Scientist: The target is the AMIN-like domain-containing (lipo)protein from Corynebacterium.

Target sequence: MIPIGMIVGNYDDYDQVTINFAGTNTPEWTAEYIDNPTQQGSGRPIKYDGDHALNLYIKNVAMPFEVGRDDPNLSPVPGIGSAVSEVRSGGTFEGQAQFVIGLKDSKHPYKVHTEQNPTRLIIDVQH

Starting binder: SEQEALLELVRQNPSAARAKILAFYERNPAAAAEIMRRADDVVFEVLDPDTGAVTVYPHPSEAQFREIVEAYRRDPALVKLVRQ

Modelled complex:
């Protein structure tokens, strides 16, 4: 399974971040607020747009070359709602992909769930 | 005070504090919300058993705290208080 895209949506009660995957595995995730995120392995700071950062870690991720795929372009995606300022990839290290979700104003409550066909990890960041 | 002792328990042992902070909310909603704002690295996690979705509340408002209490009343196993 590899991440292939990021989408940000704006709904009445929440902003929605969707991480799209190629593959059929169910994403195993952890998330936490860390305002000074760092890259896995190197420890270099990850710059983001926002007042707070939600760090999302996804396990069992392959590198594109390990599954015969081209490297996906995971350029940062700006938010279009009141809670999410942007989402960006922190890269993959030892089978774990990192994403940084920049948030406006406060540490919003958020809801995490997965969908299949296609495989998606969905984060609803409450207003 | 009870509020300060509970804050310290939330900081030191969130799992042991869970039932106490939820009971304290019913007596003093504003003070319970303040405890959670002061315990910056402690969050509620609420599981929806029908969908598997997890909702995470870092600093629940009084209204959000009510949602957490309602989930707890339904099934205490749906609600965790954990350090991030």
């Amino acid at each position: 399974m590899i991440p292939i895209g990021m989408i940000v949506g704006n709904y009445d009660d929440y902003d929605q971040v969707t991480i799209n995957f190629a593959g059929t595995n169910t994403p195993e995730w952890t998330a936490e607020y860390i305002d000074n995120p760092t890259q896995q392995g190197s420890g270099r700071p990850i710059k983001y747009d926002g007042d707070h950062a939600l760090n999302l870690y996804i396990k069992n991720v392959a590198m594109p070359f390990e599954v015969g795929r081209d490297d996906p372009n995971l350029s940062p995606v700006p938010g279009i709602g009141s809670a999410v300022s942007e989402v960006r990839s922190g890269g993959t290290f030892e089978g774990q992909a990192q994403f940084v979700i920049g948030l406006k104003d406060s540490k919003h409550p958020y809801k995490v769930h997965t969908e299949q066909n296609p495989t998606r990890l969905i984060i609803d960041v409450q207003h | 005070s009870e509020q300060e002792a509970l804050l310290e328990l939330v900081r030191q042992n969130p799992s042991a504090a869970r039932a106490k902070i939820l009971a304290f909310y019913e007596r003093n909603p504003a003070a319970a919300a303040e405890i959670m704002r002061r315990a910056d690295d402690v969050v509620f996690e609420v599981l929806d058993p029908d969908t598997g979705a997890v909702t995470v509340y870092p600093h629940p408002s009084e209204a959000q705290f009510r949602e957490i209490v309602e989930a707890y009343r339904r099934d205490p196993a749906l609600v965790k208080l954990v350090r991030q």

Colleague: None of these binders has been made or tested, so all structures and outcomes are computed predictions.

Scientist: What does T55V do, in the binder's second strand?

Colleague: Predicted binding is improved, making this mutant the incumbent. Valine lies against target K111 as threonine did, and may better suit the hydrocarbon stretch of that lysine. Binder Q64 gains contact with target P109, while binder A53 and V54 loosen their hold, V54 losing its backbone hydrogen bond to target V112.

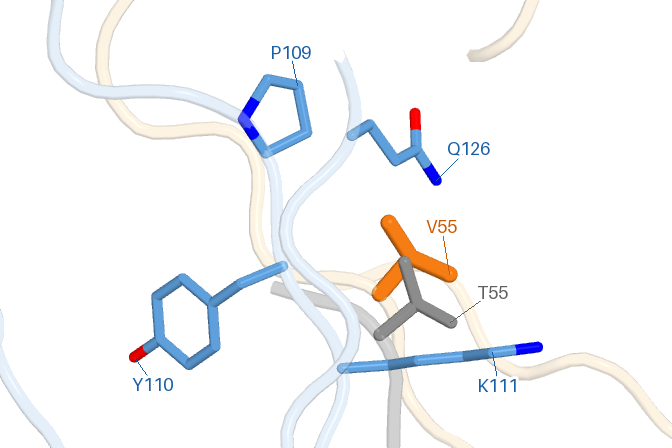
T55V near target P109, Y110 and K111, with the old side chain gray, the new one orange and target residues blue. In every panel, a dashed line is a polar contact in that particular model; some don't hold up in repeat predictions, and the text doesn't count them.

Scientist: And V55Y with V56E, in the same strand?

Colleague: The pair is predicted to be very damaging, leaving no reliable placement for the binder. The valines rested against target K111 and Y110, respectively. Tyrosine's bulk or glutamate's charge could be responsible.

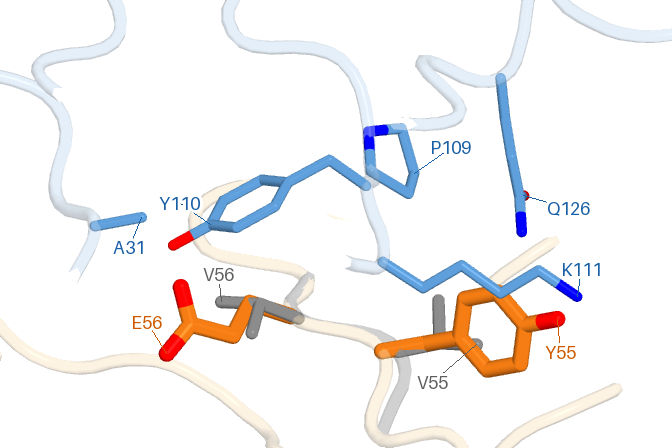
V55Y and V56E laid onto the earlier pose, near target Y110 and K111.

Scientist: What about H59N, in the loop after that strand?

Colleague: Predicted binding is essentially unchanged, so the incumbent stays. Histidine leans on target K107, whereas the smaller asparagine only grazes it, at little apparent cost here.

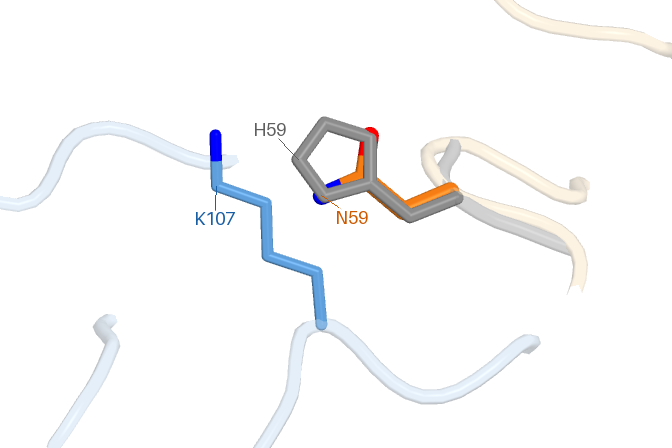
H59N beside target K107.

Scientist: Suppose we combine Q3E in the first helix with V43Q in the first strand.

Colleague: That is predicted to be advantageous, and both carry forward. Neither position touches the target consistently, before or after, so contacts don't explain the gain, and neither substitution can be credited alone.

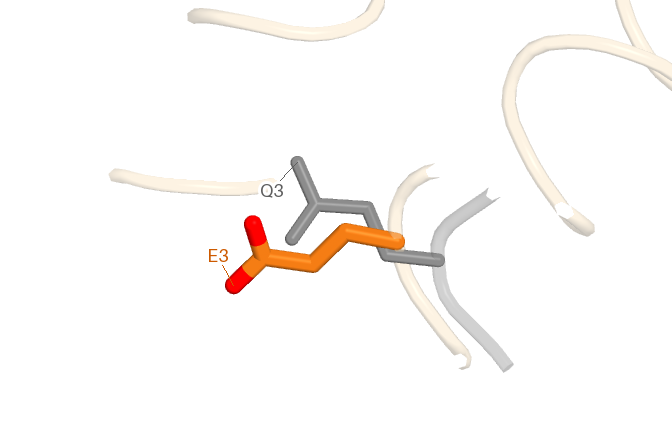
Q3E, with no target residue close enough to draw.

Scientist: How does the loop substitution P58I fare?

Colleague: It is strongly disfavored by the calculation. Proline nestles against target Y33 and K107, and with isoleucine no dependable pose emerges. Since both are nonpolar, proline's compact ring or its restraint on the backbone probably matters.

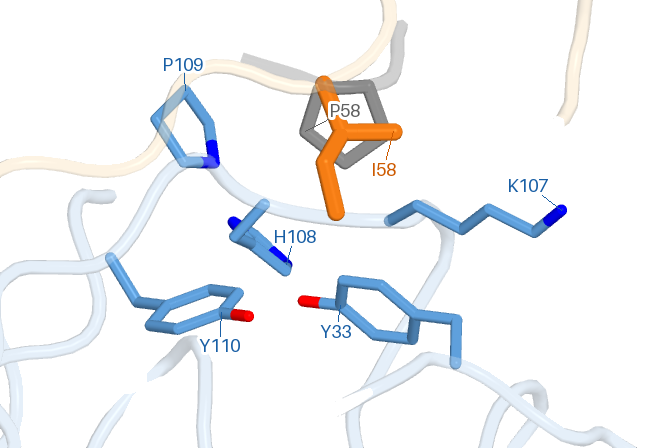
P58I near target Y33, K107 and P109.

Scientist: What about D40T, in another loop?

Colleague: This mutant is far less likely to bind, by the model, and its position on the target becomes uncertain. Aspartate forms a salt bridge with target K107, which uncharged threonine cannot replace.

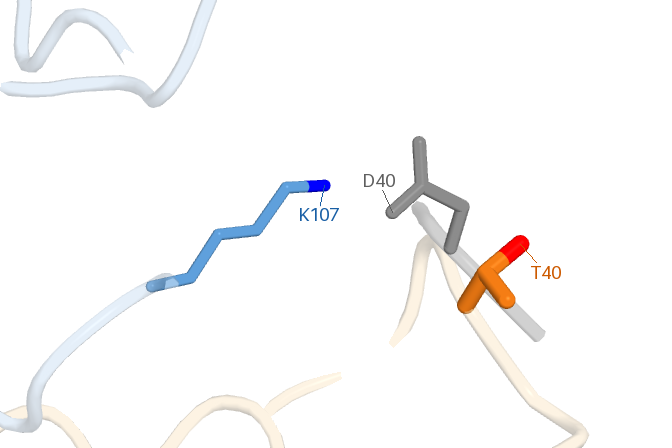
D40T beside target K107.

Scientist: Take A53G with Y57N, both in the second strand.

Colleague: Predicted binding is greatly reduced, with no trustworthy pose. Alanine only brushed target K111, while tyrosine's ring lay against target P109. Losing that ring is a plausible cause, but glycine could also loosen the strand.

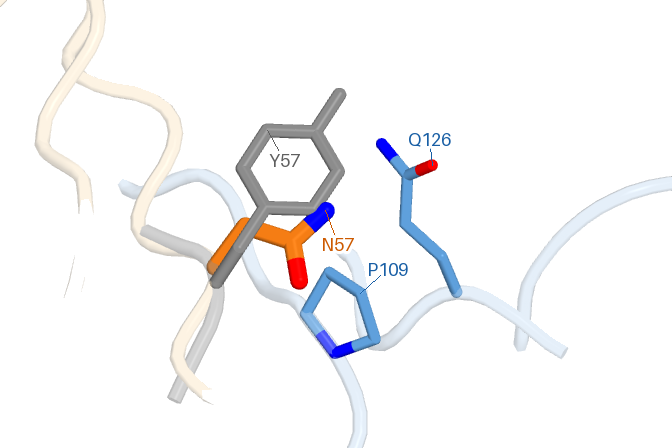
Y57N near target P109 and Q126.

Scientist: And Q84E, at the binder's C-terminus?

Colleague: It is predicted to destabilize the complex severely, leaving the binder without a clear position. Glutamine rests against target E32 and hydrogen-bonds to the backbone of target Y33. Glutamate has nearly the same shape, but cannot donate a side-chain hydrogen bond and may be repelled by E32.

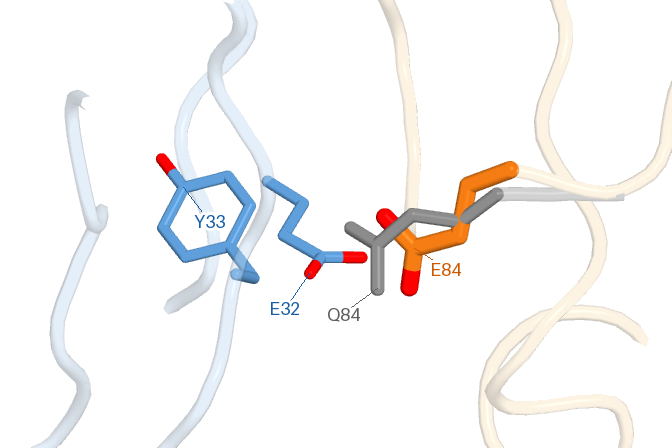
Q84E near target E32 and Y33.

Scientist: What happens with A53M, in the second strand?

Colleague: The calculation favors it, and it becomes the incumbent. Where alanine hardly reached target K111, the long, flexible methionine settles against both K111 and target H113. That added packing may explain the gain.

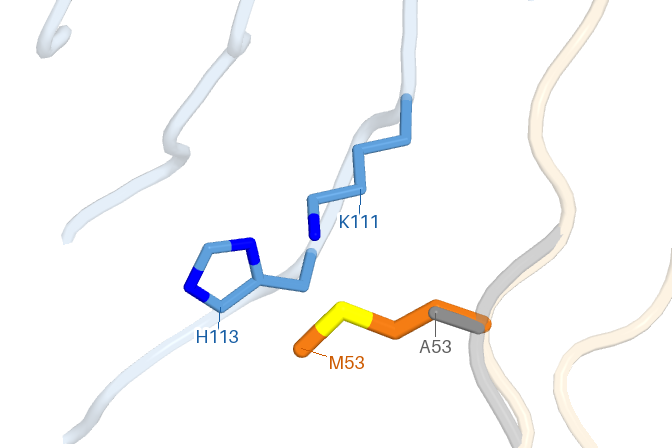
A53M near target K111 and H113.

Scientist: How about V69A, in the fourth helix?

Colleague: Predicted binding is reduced. Neither residue makes lasting contact with the target, so the interface offers no explanation. The smaller side chain might weaken the binder's own packing.

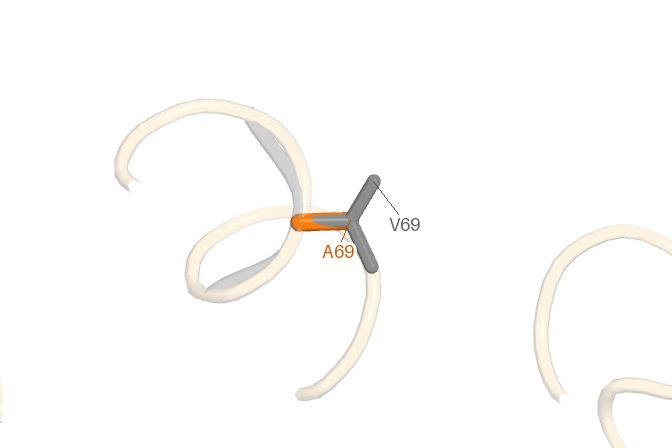
V69A, with no target residue within drawing range.

Scientist: What if M53Y in the strand accompanies P58K in the loop?

Colleague: Together they are predicted to be highly damaging, and the model cannot place the binder with confidence. Methionine lay against target K111 and H113, proline against target Y33 and K107. The earlier P58I result casts suspicion on losing proline, though tyrosine may contribute.

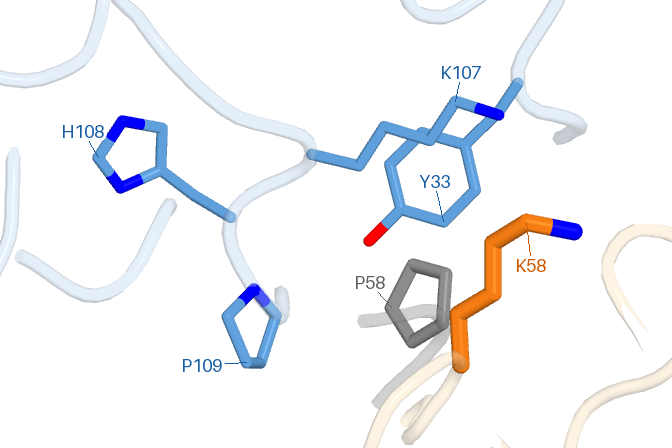
P58K near target Y33, K107 and P109.

Scientist: And M53S with Q64N, in the fourth helix?

Colleague: This mutant is more likely to bind, by the model, and takes over as the incumbent. Yet contacts thin out. Serine gives up target H113 and only skims target K111. Glutamine lay against target P109 and hydrogen-bonded to the backbone of target H127, whereas the shorter asparagine just brushes target P109 and Q126. The contacts don't explain this shared gain, but methionine's packing is evidently dispensable here.

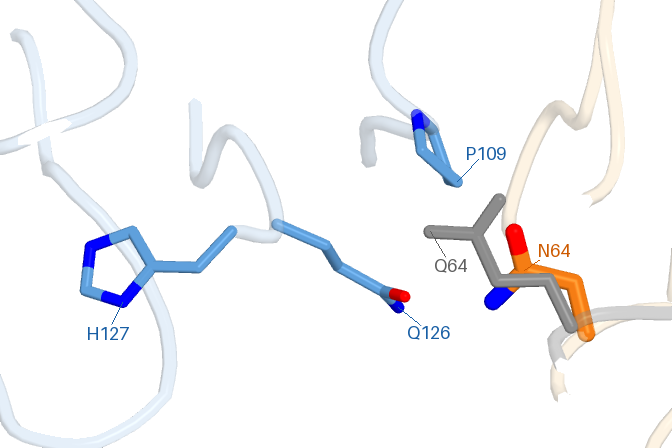
Q64N near target P109, Q126 and H127.

Scientist: What comes of D40P in the loop with V54I in the strand?

Colleague: The calculation heavily disfavors them. Proline loses the salt bridge to target K107. Isoleucine, like valine, only grazes target Y110 and K111, and it loses a faint contact with target V112. Given D40T, the missing charge is the likelier cause, although the substitutions aren't separated.

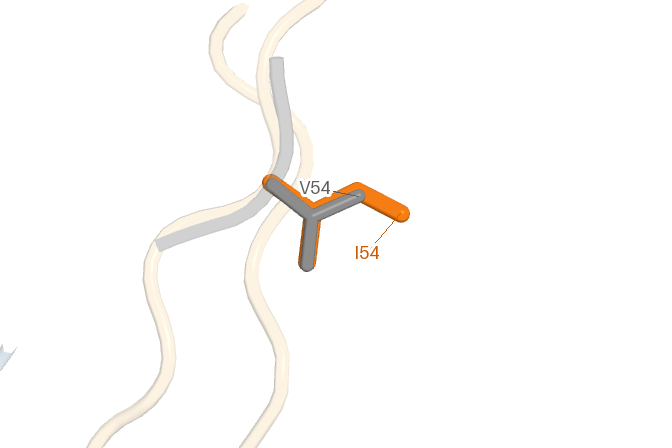
V54I, with no target residue near enough to show.

Scientist: And V54W alone?

Colleague: It is predicted to destabilize the complex. Despite its size, tryptophan makes only glancing contact with target Y110 and K111, and valine's light touch on target V112 disappears. The extra bulk seems to find nothing to fill.

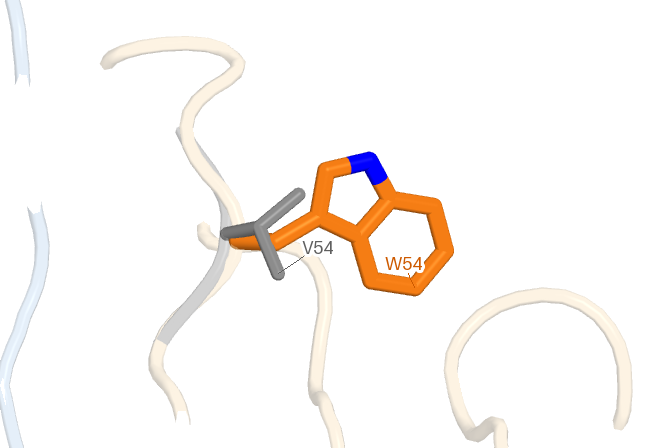
V54W, with no target residue close enough to draw.

Scientist: How do Y57F and P58K fare, where the strand meets the loop?

Colleague: Predicted binding is sharply reduced. Phenylalanine still covers target P109, and lysine contacts target Y33 and K107 as proline did, so lost contacts aren't the explanation. Lysine may be repelled by K107 or leave the loop too flexible, though tyrosine's missing hydroxyl could also matter.

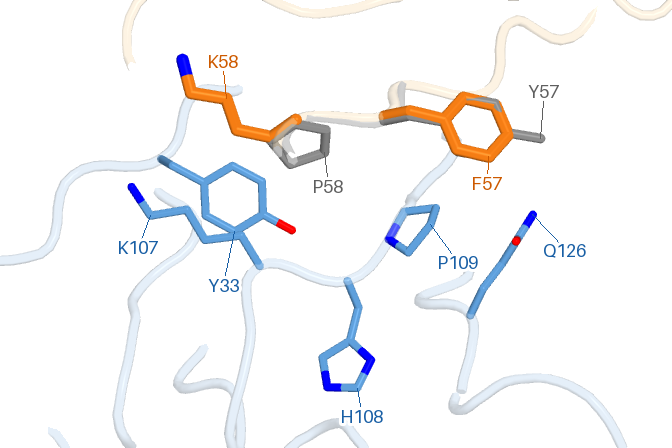
Y57F and P58K near target Y33, K107 and P109.

Scientist: What about V56N, in the second strand?

Colleague: That mutant is much less likely to bind, by the model. Asparagine keeps both the packing and the backbone hydrogen bond with target Y110, and adds a hydrogen bond to that residue's backbone. I infer that this cannot make up for losing valine's nonpolar surface and preference for strands. That would also fit the earlier mutant containing V56E.

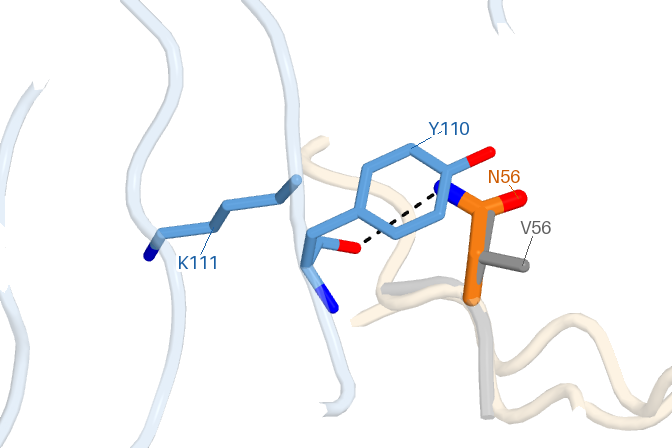
V56N near target Y110 and K111.

Scientist: Suppose V55T is paired with Y57W in that strand.

Colleague: The combination is predicted to be damaging. Threonine and tryptophan keep the respective contacts with target K111 and P109. Binder S53 closes on K111, and binder V54 regains contact with target W29 and its backbone bond to target V112. However, binder H59 leaves target K107, and binder Q84 releases target E32 and Y33. The trade looks unfavorable, but cannot be assigned to either substitution.

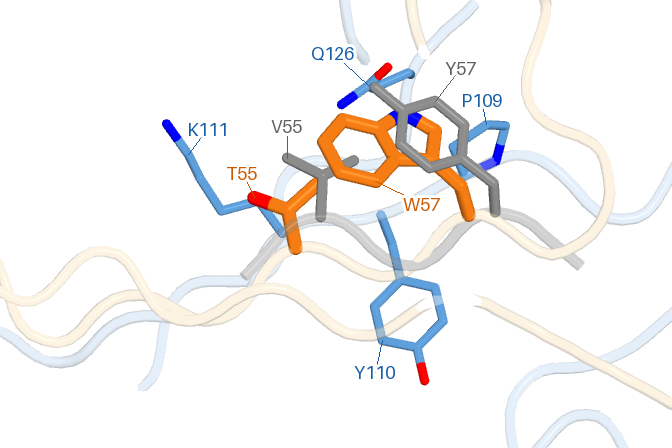
V55T and Y57W near target P109, Y110 and K111.

Scientist: What does the loop substitution H59N do in the current incumbent?

Colleague: Here it is disfavored by the calculation, although it was tolerated earlier. Both residues lie against target K107, so the contacts don't account for the difference. A substitution's effect can depend on the surrounding sequence.

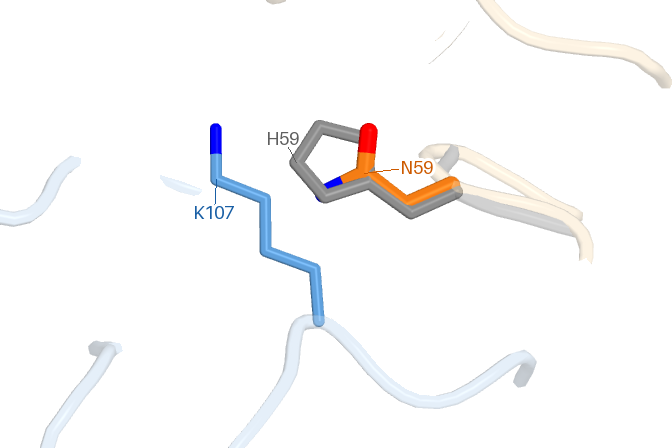
H59N next to target K107.

Scientist: Which design comes out best overall?

Colleague: The one carrying Q3E, V43Q, A53S, T55V and Q64N. Its predicted binding is greatly improved over the start, and its interface is modelled with confidence.

Final binder: SEEEALLELVRQNPSAARAKILAFYERNPAAAAEIMRRADDVQFEVLDPDTGSVVVYPHPSEANFREIVEAYRRDPALVKLVRQ

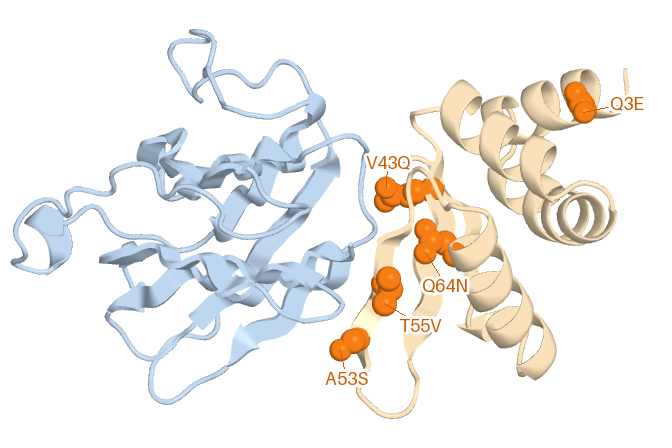
The final complex, with the target pale blue, the binder pale orange and side chains that differ from the start as orange spheres.

Scientist: So what does this target want from a binder?

Colleague: The predictions favor a strand that pairs with the target's backbone at Y110, through binder V56. Small, branched, nonpolar side chains suit binder positions 55 and 56, against target K111 and Y110. Binder Y57 supplies an aromatic ring over target P109, though it was never varied alone.

Around that strand, they favor binder P58 against target Y33 and K107, an acidic D40 and a histidine at 59 beside that same lysine, and a neutral Q84 against target E32 and Y33. Binder position 53 is more accommodating, accepting methionine or, alongside Q64N, serine.

The calculations argue against replacing the binder's proline at 58, removing the charge at 40, putting an acid at 84 or a polar residue at 56, enlarging 54 or shrinking 69. Extra contacts alone do not reliably improve predicted binding.